# Shaping a minibinder against profilin

The starting design is a 64-residue helical minibinder that lays its second and third helices against strands and a short helix of profilin, an actin-binding protein.

Profilin sequence: MSWQGYVDEQLVGTGNITAAVIIGAADGSTWATSKNWTLKGGEGAGIVALYKNPADSFAKGITAGGVKYMAIKADDRSIYGKKGATGIVVVKTTQCIIIGYYDETKQPGNAAVVCEKLGDYLIENGY

Starting binder sequence: QNREFEKRKRRKIREIFREFGDPEMERTFRGYAEDEVKEIEDEEELKEQIAEMRENLEEYLAFQ

Computed backbone of the complex, before any changes:
Amino acid sequence: MSWQGYVDEQLVGTGNITAAVIIGAADGSTWATSKNWTLKGGEGAGIVALYKNPADSFAKGITAGGVKYMAIKADDRSIYGKKGATGIVVVKTTQCIIIGYYDETKQPGNAAVVCEKLGDYLIENGY
Amino acid sequence: QNREFEKRKRRKIREIFREFGDPEMERTFRGYAEDEVKEIEDEEELKEQIAEMRENLEEYLAFQ
Repeated sequence: MSWQGYVDEQLVGTGNITAAVIIGAADGSTWATSKNWTLKGGEGAGIVALYKNPADSFAKGITAGGVKYMAIKADDRSIYGKKGATGIVVVKTTQCIIIGYYDETKQPGNAAVVCEKLGDYLIENGY
Repeated sequence: QNREFEKRKRRKIREIFREFGDPEMERTFRGYAEDEVKEIEDEEELKEQIAEMRENLEEYLAFQ
């Protein structure tokens, strides 16, 4: 499956994610993005930088799509952010970082499960 | 420059963390909270931001 296929089918297509992007873990470059949402310039690199010390997320927030989210979970694998009823799920694999945005119509826990499950699959396959 | 409004921002932030009674939470999020309100000049906007922050802190506790 292509990187765009992961975004379109395994993330957005589940109905649990409003929009998604996958970036490279080395430099934050976009590997695939959904059509209705994307990262602003510098945001990918900013997310990569958070993983140098994930606990910094609580002080700095996570900025994606021009929106700053308050961190509610942050460790070496996963960073979850909230802004009112919306949020993001950020999951780091070996080679990439999955970013799932959910709007107020979605369940945050279901969005998290979907992103974490793809993360597990990618890690198992060396990505 | 409104020094009284800036003092009110700091007091509102202290009050929200006192409501939770968790000094570690305050150490974790005080910088974030101060940054979120630093450019606010309107009392109603400040009230809305503080209310949203309280809700987000409740969500944070749910993940502990």

From the binder's second helix, Thr28 and Phe29 lean on profilin's Phe58, Tyr32 spans a patch that includes Met70, and Asp35 and Glu36 form salt bridges with Lys68. From the third helix, Asn56 and Leu57 meet profilin's Met70, Glu59, Tyr60 and Phe63 surround its Ile72, and Glu52 pairs with its Lys83.

All structures and outcomes here are computed predictions, and none comes from an assay. Substitutions always refer to the binder, and each mutant is built from and compared with the incumbent, the best design so far.

## L57V

How would you characterise the effect of L57V on binding? Unfavourable: binding is predicted to suffer. Valine still reaches profilin's Met70 from the third helix, while the binder's Tyr32 shifts, losing profilin's Lys60 and gaining a backbone hydrogen bond to Ala59. Shorter and branched close to the backbone, valine probably fills this space less well and is less suited to a helix.

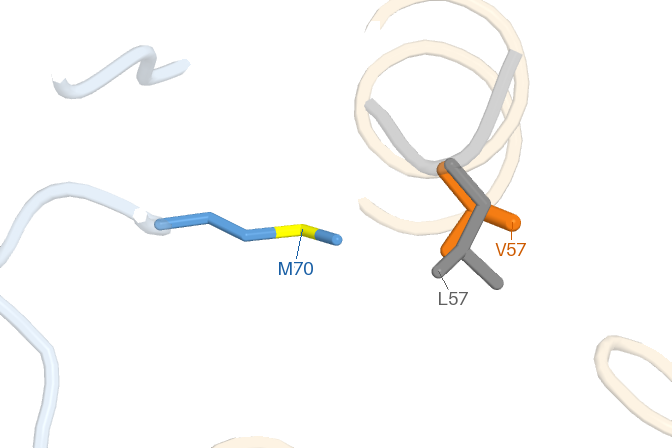
L57V beside Met70, with the old side chain in gray, the new one in orange and the target in blue. In every panel, a dashed line is a polar contact in that particular model; the text counts only contacts that most of the models share.

## E59R

Is E59R enhancing, neutral or detrimental for affinity? Strongly detrimental, by prediction. Glu59 lies against profilin's Ile72 and Lys82, whereas the arginine mutant has no reliable placement on the target. Putting a positive charge beside that lysine plausibly turns attraction into repulsion.

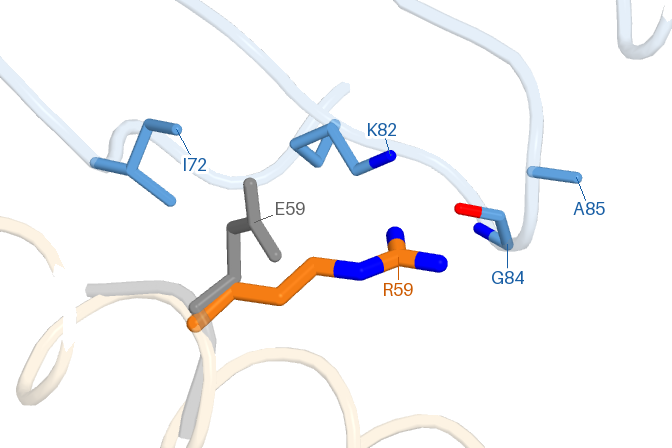
E59R, laid onto the earlier design's pose, near profilin's Ile72, Lys82, Gly84 and Ala85.

## E59D

Is the effect of E59D on affinity positive, negative or null? Positive, as modelled. Aspartate gives up the contact with profilin's Ile72 but makes a salt bridge to Lys82 that glutamate lacks. The shorter side chain seems to hold the same charge in a better place. The binder's Asn56 and Gln64 also gain hydrogen bonds to the target backbone. This mutant becomes the incumbent.

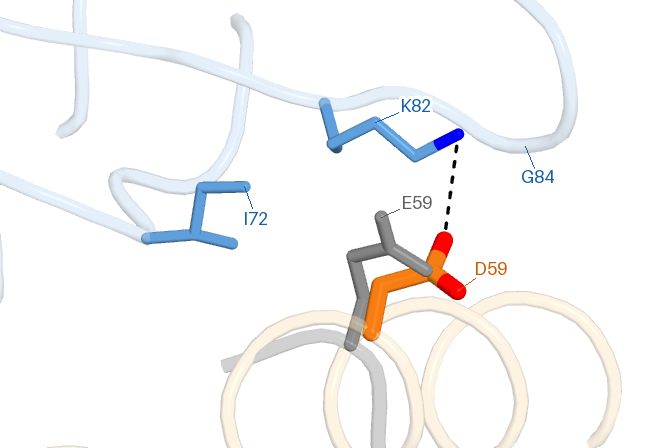
E59D with profilin's Ile72, Lys82 and Gly84.

## T28V

What is the verdict on T28V? It is predicted to be detrimental. Threonine and valine both touch profilin's Phe58 from the second helix, and the binder's Tyr60 even regains a contact with that ring. The contacts do not explain the decline, though losing a polar group at the interface's edge may matter.

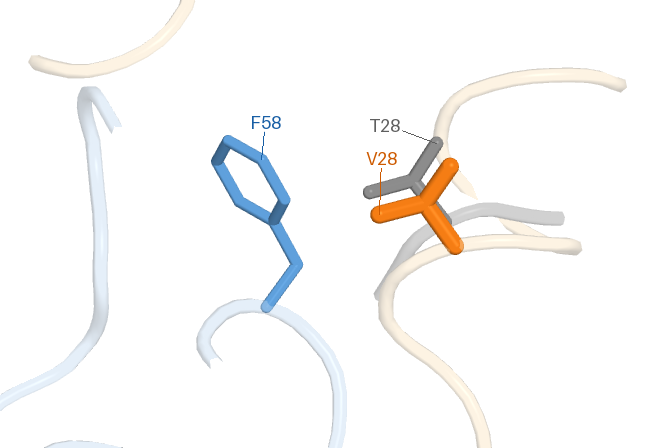
T28V beside profilin's Phe58.

## N56H

What does N56H do to binding? The effect is favourable: predicted binding improves. Like asparagine, histidine touches profilin's Met70 and Lys82 and hydrogen-bonds to the Gly84 backbone, but its ring also rests against Gly84. It appears to cover more surface while keeping the polar link. The binder's Met53 now reaches Met70, Asp59 reaches Ile72, and Glu52 bonds to the Gly84 backbone, although the Gln64 bond goes. His56 joins Asp59 in the incumbent.

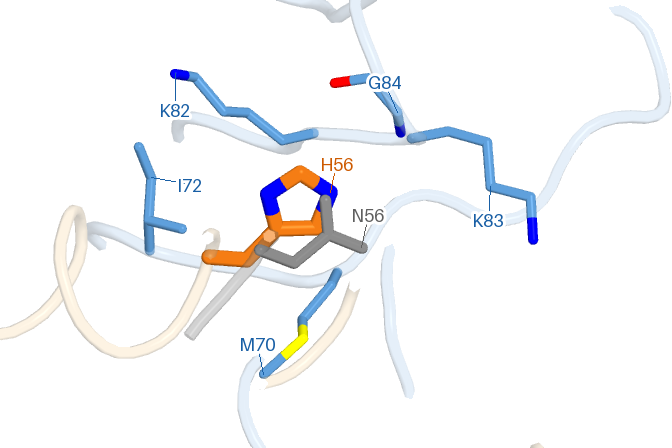
N56H among profilin's Met70, Ile72, Lys82, Lys83 and Gly84.

## T28Q/A33L/I50M

How would you classify T28Q/A33L/I50M: enhancing, neutral or detrimental? Enhancing, according to the prediction. Gln28 keeps threonine's contact with profilin's Phe58. Leu33 grazes Met70, where alanine has no steady contact, and position 50 stays clear of the target with either residue. The binder's Phe29 additionally reaches Ala71. The helices may settle more snugly, but no single substitution can take the credit. All three pass into the incumbent.

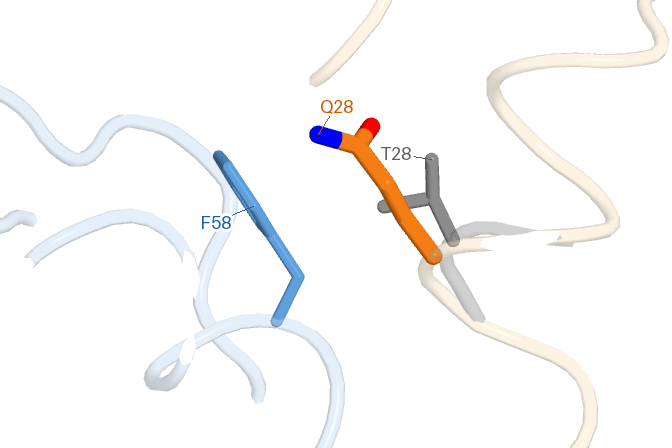
T28Q beside profilin's Phe58.

## Y32H/D59E/F63Q

Does Y32H/D59E/F63Q have a positive, negative or null effect on affinity? The computed effect is strongly negative, and no trustworthy pose emerges. In the incumbent, Tyr32 covers a broad patch around profilin's Lys68 and Met70, Asp59 pairs with Lys82, and Phe63 lies on Ile72, Lys73 and Tyr80. Replacing two large rings with smaller, more polar groups while undoing E59D probably weakens both helices' grip, though the blame cannot be divided.

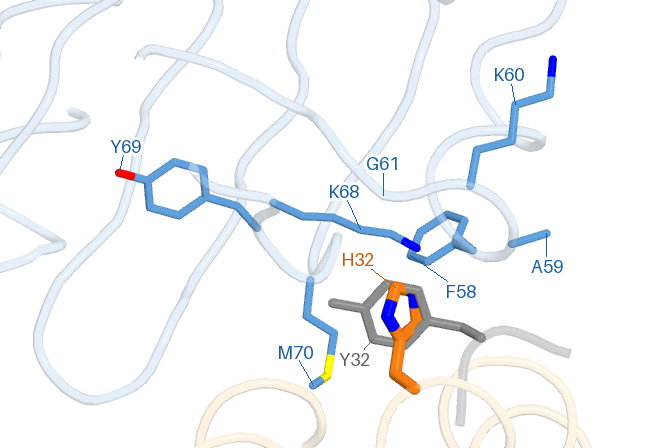
Y32H with profilin's Phe58 to Gly61 and Lys68 to Met70.

## Q28M

And the verdict on Q28M? Markedly detrimental in the model. Methionine keeps the contact with profilin's Phe58 and adds a backbone hydrogen bond to Ala59, as does the binder's Tyr32. However, Phe29 loses profilin's Ala71 and Glu52 loses its bond to Gly84, suggesting a shifted pose. Together with T28V, this hints that position 28 prefers a polar side chain despite its aromatic neighbour.

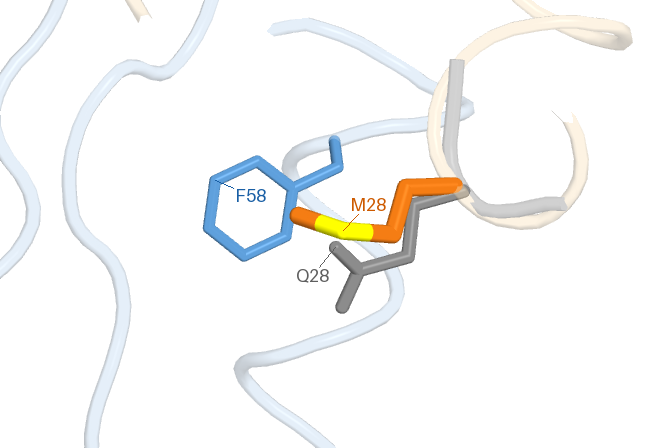
Q28M beside profilin's Phe58.

## F29V/L57T/D59M

How does F29V/L57T/D59M affect binding? Very unfavourably: binding is expected to suffer badly. Val29 only brushes profilin's Phe58 and Met70, which phenylalanine covers along with Ala71, and Thr57 keeps just a trace of leucine's contact with Met70. Met59 touches Ile72 and Lys82 but cannot form aspartate's salt bridge. Thinner hydrophobic packing and the missing charge could each contribute.

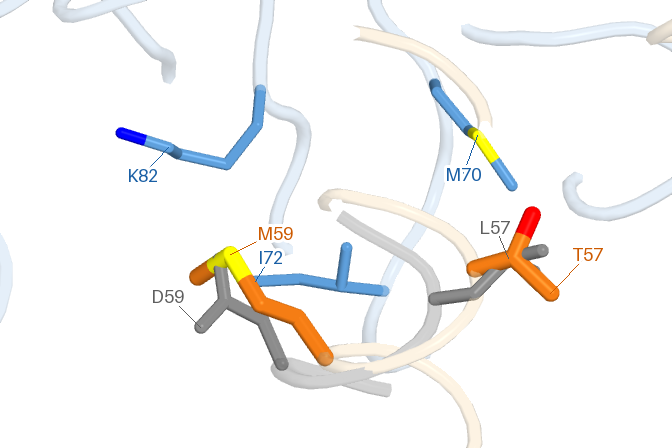
D59M and L57T with profilin's Met70, Ile72 and Lys82.

## E52Y

Would you class E52Y as enhancing, neutral or detrimental? Its predicted effect on affinity is severely detrimental. Glu52 makes a salt bridge to profilin's Lys83 and a hydrogen bond to the Gly84 backbone, whereas tyrosine merely leans on Lys83. The binder's Phe29, Met53 and Asp59 also shed contacts. A bulky, neutral ring seems a poor match for this polar site.

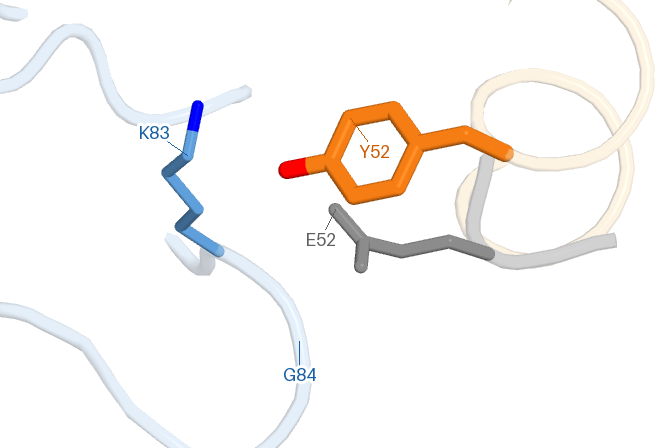
E52Y with profilin's Lys83 and Gly84.

## M53L

Is M53L positive, negative or null for affinity? Sharply negative, by computation. Met53 reaches profilin's Met70 from the third helix, while leucine has no lasting contact with the target. The binder's Tyr32 loses its hydrogen bond to Met70, and Glu52 lets go of Gly84. Methionine's long, flexible chain probably spans a gap that the branched leucine cannot.

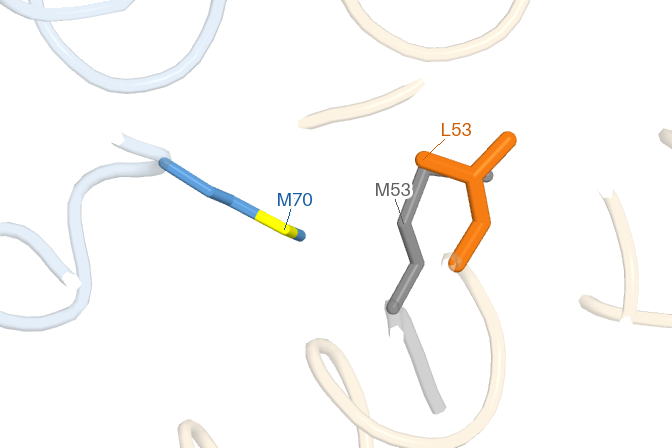
M53L beside profilin's Met70.

## L57R

How should L57R be judged? As highly detrimental to modelled binding. Arginine loses leucine's hold on profilin's Met70. The binder's Phe29 also leaves that residue and Tyr32 loses its hydrogen bond there, while Glu52 moves in. A long, charged side chain apparently disrupts the hydrophobic cluster around the methionine.

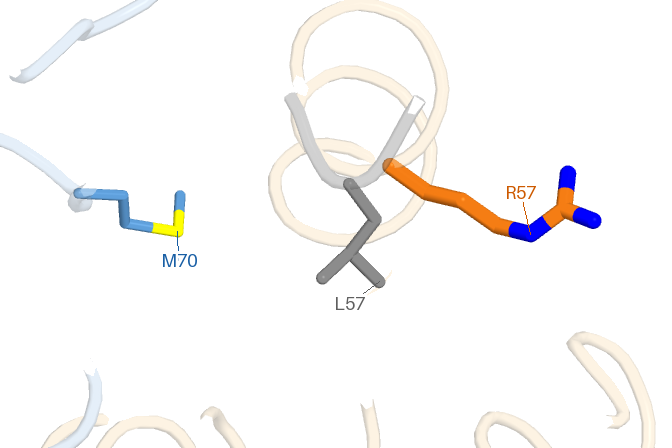
L57R beside profilin's Met70.

## F29R/D35E/F63D

What is the effect of F29R/D35E/F63D on binding? Very unfavourable: predicted binding falls steeply, and the pose becomes uncertain. Charges replace Phe29, which covers profilin's Phe58, Met70 and Ala71, and Phe63, which covers Ile72, Lys73 and Tyr80. Lengthening Asp35, a partner of profilin's Lys68, is chemically milder. Putting charges on largely nonpolar surfaces is the likelier cause, but no substitution is isolated.

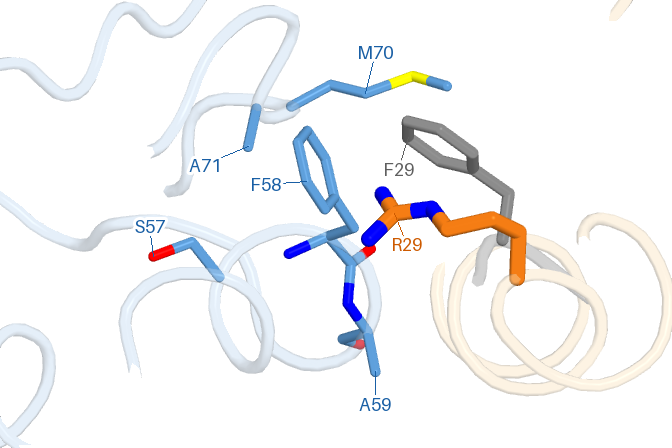
F29R, laid onto the earlier design's pose, near profilin's Ser57, Phe58, Ala59, Met70 and Ala71.

## F29Y

Is F29Y enhancing, neutral or detrimental? Neutral: predicted affinity is about the same. Tyrosine keeps phenylalanine's contacts with profilin's Phe58, Met70 and Ala71 and adds a hydrogen bond to the Ala71 backbone. Meanwhile the binder's Glu52 loses its salt bridge to Lys83, and Glu36 its packing against Lys68. Gains and losses may cancel, and the incumbent keeps Phe29.

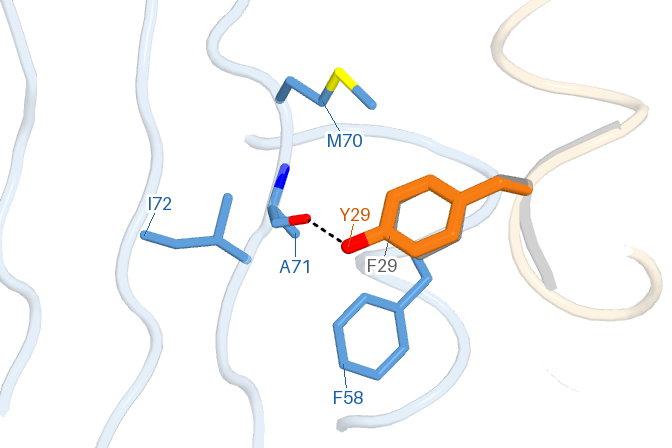
F29Y with profilin's Phe58, Met70, Ala71 and Ile72.

## L57Y

Is the effect of L57Y positive, negative or null? Affinity is predicted to take a large negative turn. Unlike leucine, tyrosine makes no steady contact with profilin. As with arginine, the binder's Phe29 leaves Met70 and Tyr32 loses its hydrogen bond to it. Since smaller and larger replacements both fare worse, this space seems fitted to leucine's size and shape.

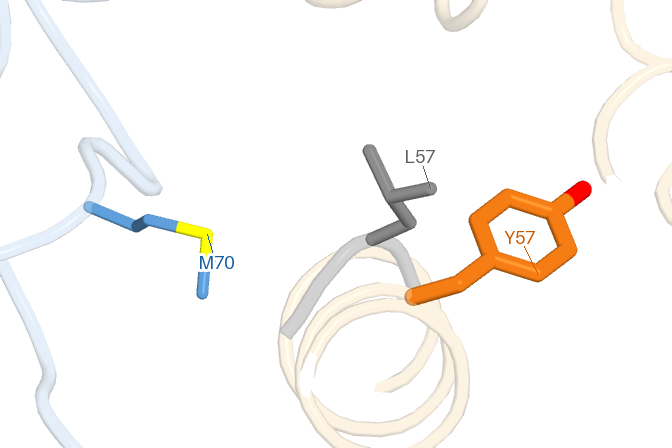
L57Y beside profilin's Met70.

## E52D/Y60K/F63Y

What is the verdict on E52D/Y60K/F63Y? Heavily detrimental, as predicted. Asp52 keeps the hydrogen bond to profilin's Gly84 but loses the packing there and the salt bridge to Lys83. The binder's new Lys60 still touches Phe58 and Ile72, and Tyr63 retains phenylalanine's partners. The shortened acid, or a charge against hydrophobic residues, could be responsible, but this mutant cannot separate the three changes.

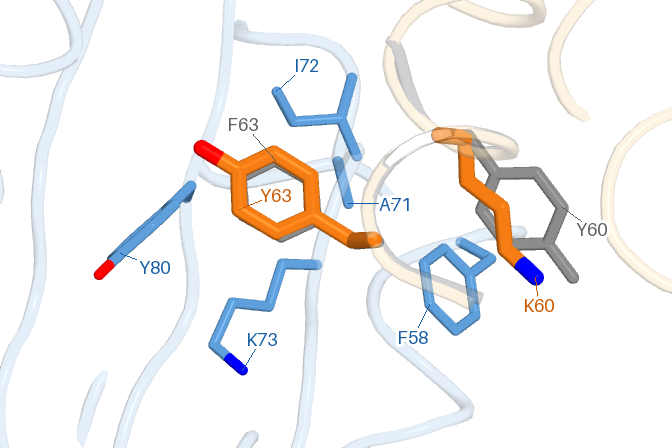
F63Y and Y60K with profilin's Phe58, Ala71, Ile72, Lys73 and Tyr80.

## Y32I

How would you describe the effect of Y32I? Strongly unfavourable: computed binding suffers greatly. Isoleucine keeps profilin's Ala59, Lys68 and Met70 but misses Lys60 and Gly61, and has no hydroxyl to bond to the Met70 backbone. The binder's Phe29 also slips off Met70. Hydrophobic character alone seems unable to replace tyrosine's reach and polar tip.

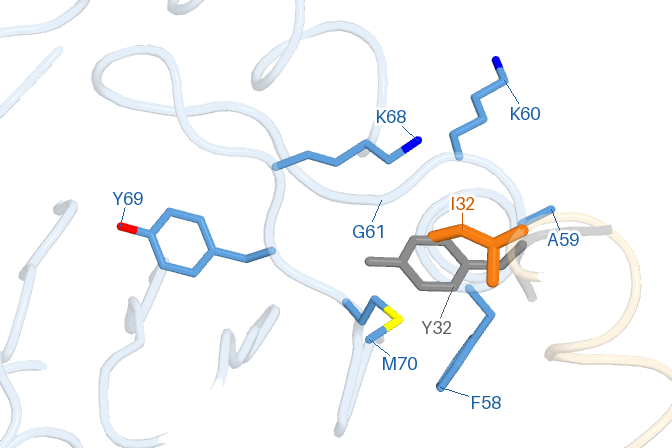
Y32I with profilin's Phe58 to Gly61 and Lys68 to Met70.

## Y32L

Where does Y32L fall: enhancing, neutral or detrimental? It is strongly detrimental to predicted affinity. Of tyrosine's partners on profilin, leucine retains only Ala59 and Met70, and the hydrogen bond disappears. The binder's Phe29 again leaves Met70, and new contacts from His56 do not compensate. The likely problem is the missing ring and hydroxyl rather than the branching pattern.

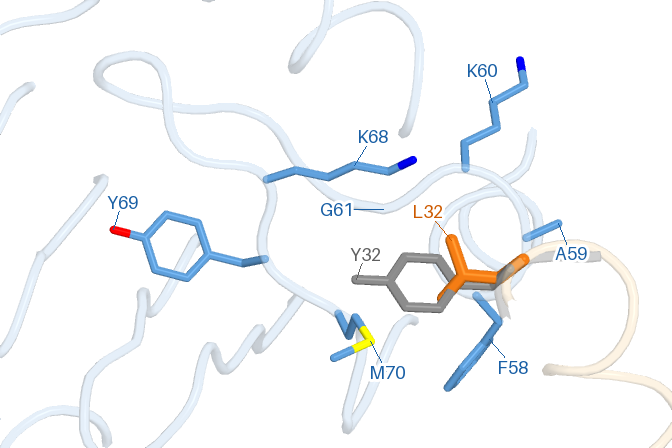
Y32L with profilin's Phe58 to Gly61 and Lys68 to Met70.

## The final design

The best design carries T28Q/A33L/I50M/N56H/E59D. It is predicted to bind far better than the starting design, with a confidently modelled interface.

Final binder sequence: QNREFEKRKRRKIREIFREFGDPEMERQFRGYLEDEVKEIEDEEELKEQMAEMREHLEDYLAFQ

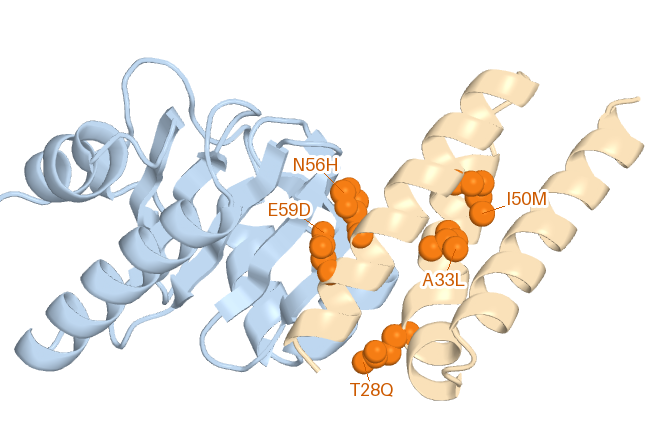
The whole final complex, with profilin in pale blue, the binder in pale orange and the side chains that differ from the start as orange spheres.

## What profilin wants from a binder

The predictions favour a closely fitted hydrophobic cluster around profilin's Met70. On the binder, that means tyrosine at 32 for its breadth and hydrogen bond, phenylalanine or tyrosine at 29, methionine at 53 and leucine at 57. The binder's Tyr60 and Phe63 extend the cover over Ile72, although they are only ever changed alongside other residues.

Around this core, the predictions favour acids facing profilin's lysines: Asp59 for Lys82, Glu52 for Lys83, and Asp35 and Glu36 for Lys68, though that last pair is never tested in isolation. Histidine at 56 combines packing with a bond to the target's Gly84 backbone, and position 28 appears to suit a polar residue such as glutamine.

They argue against a positive charge at 59, a bulky ring at 52, aliphatic replacements for Tyr32, nonpolar residues at 28, and shortening Met53 or resizing Leu57. A new hydrogen bond is not enough by itself, since several mutants gain one while disturbing the contacts around it.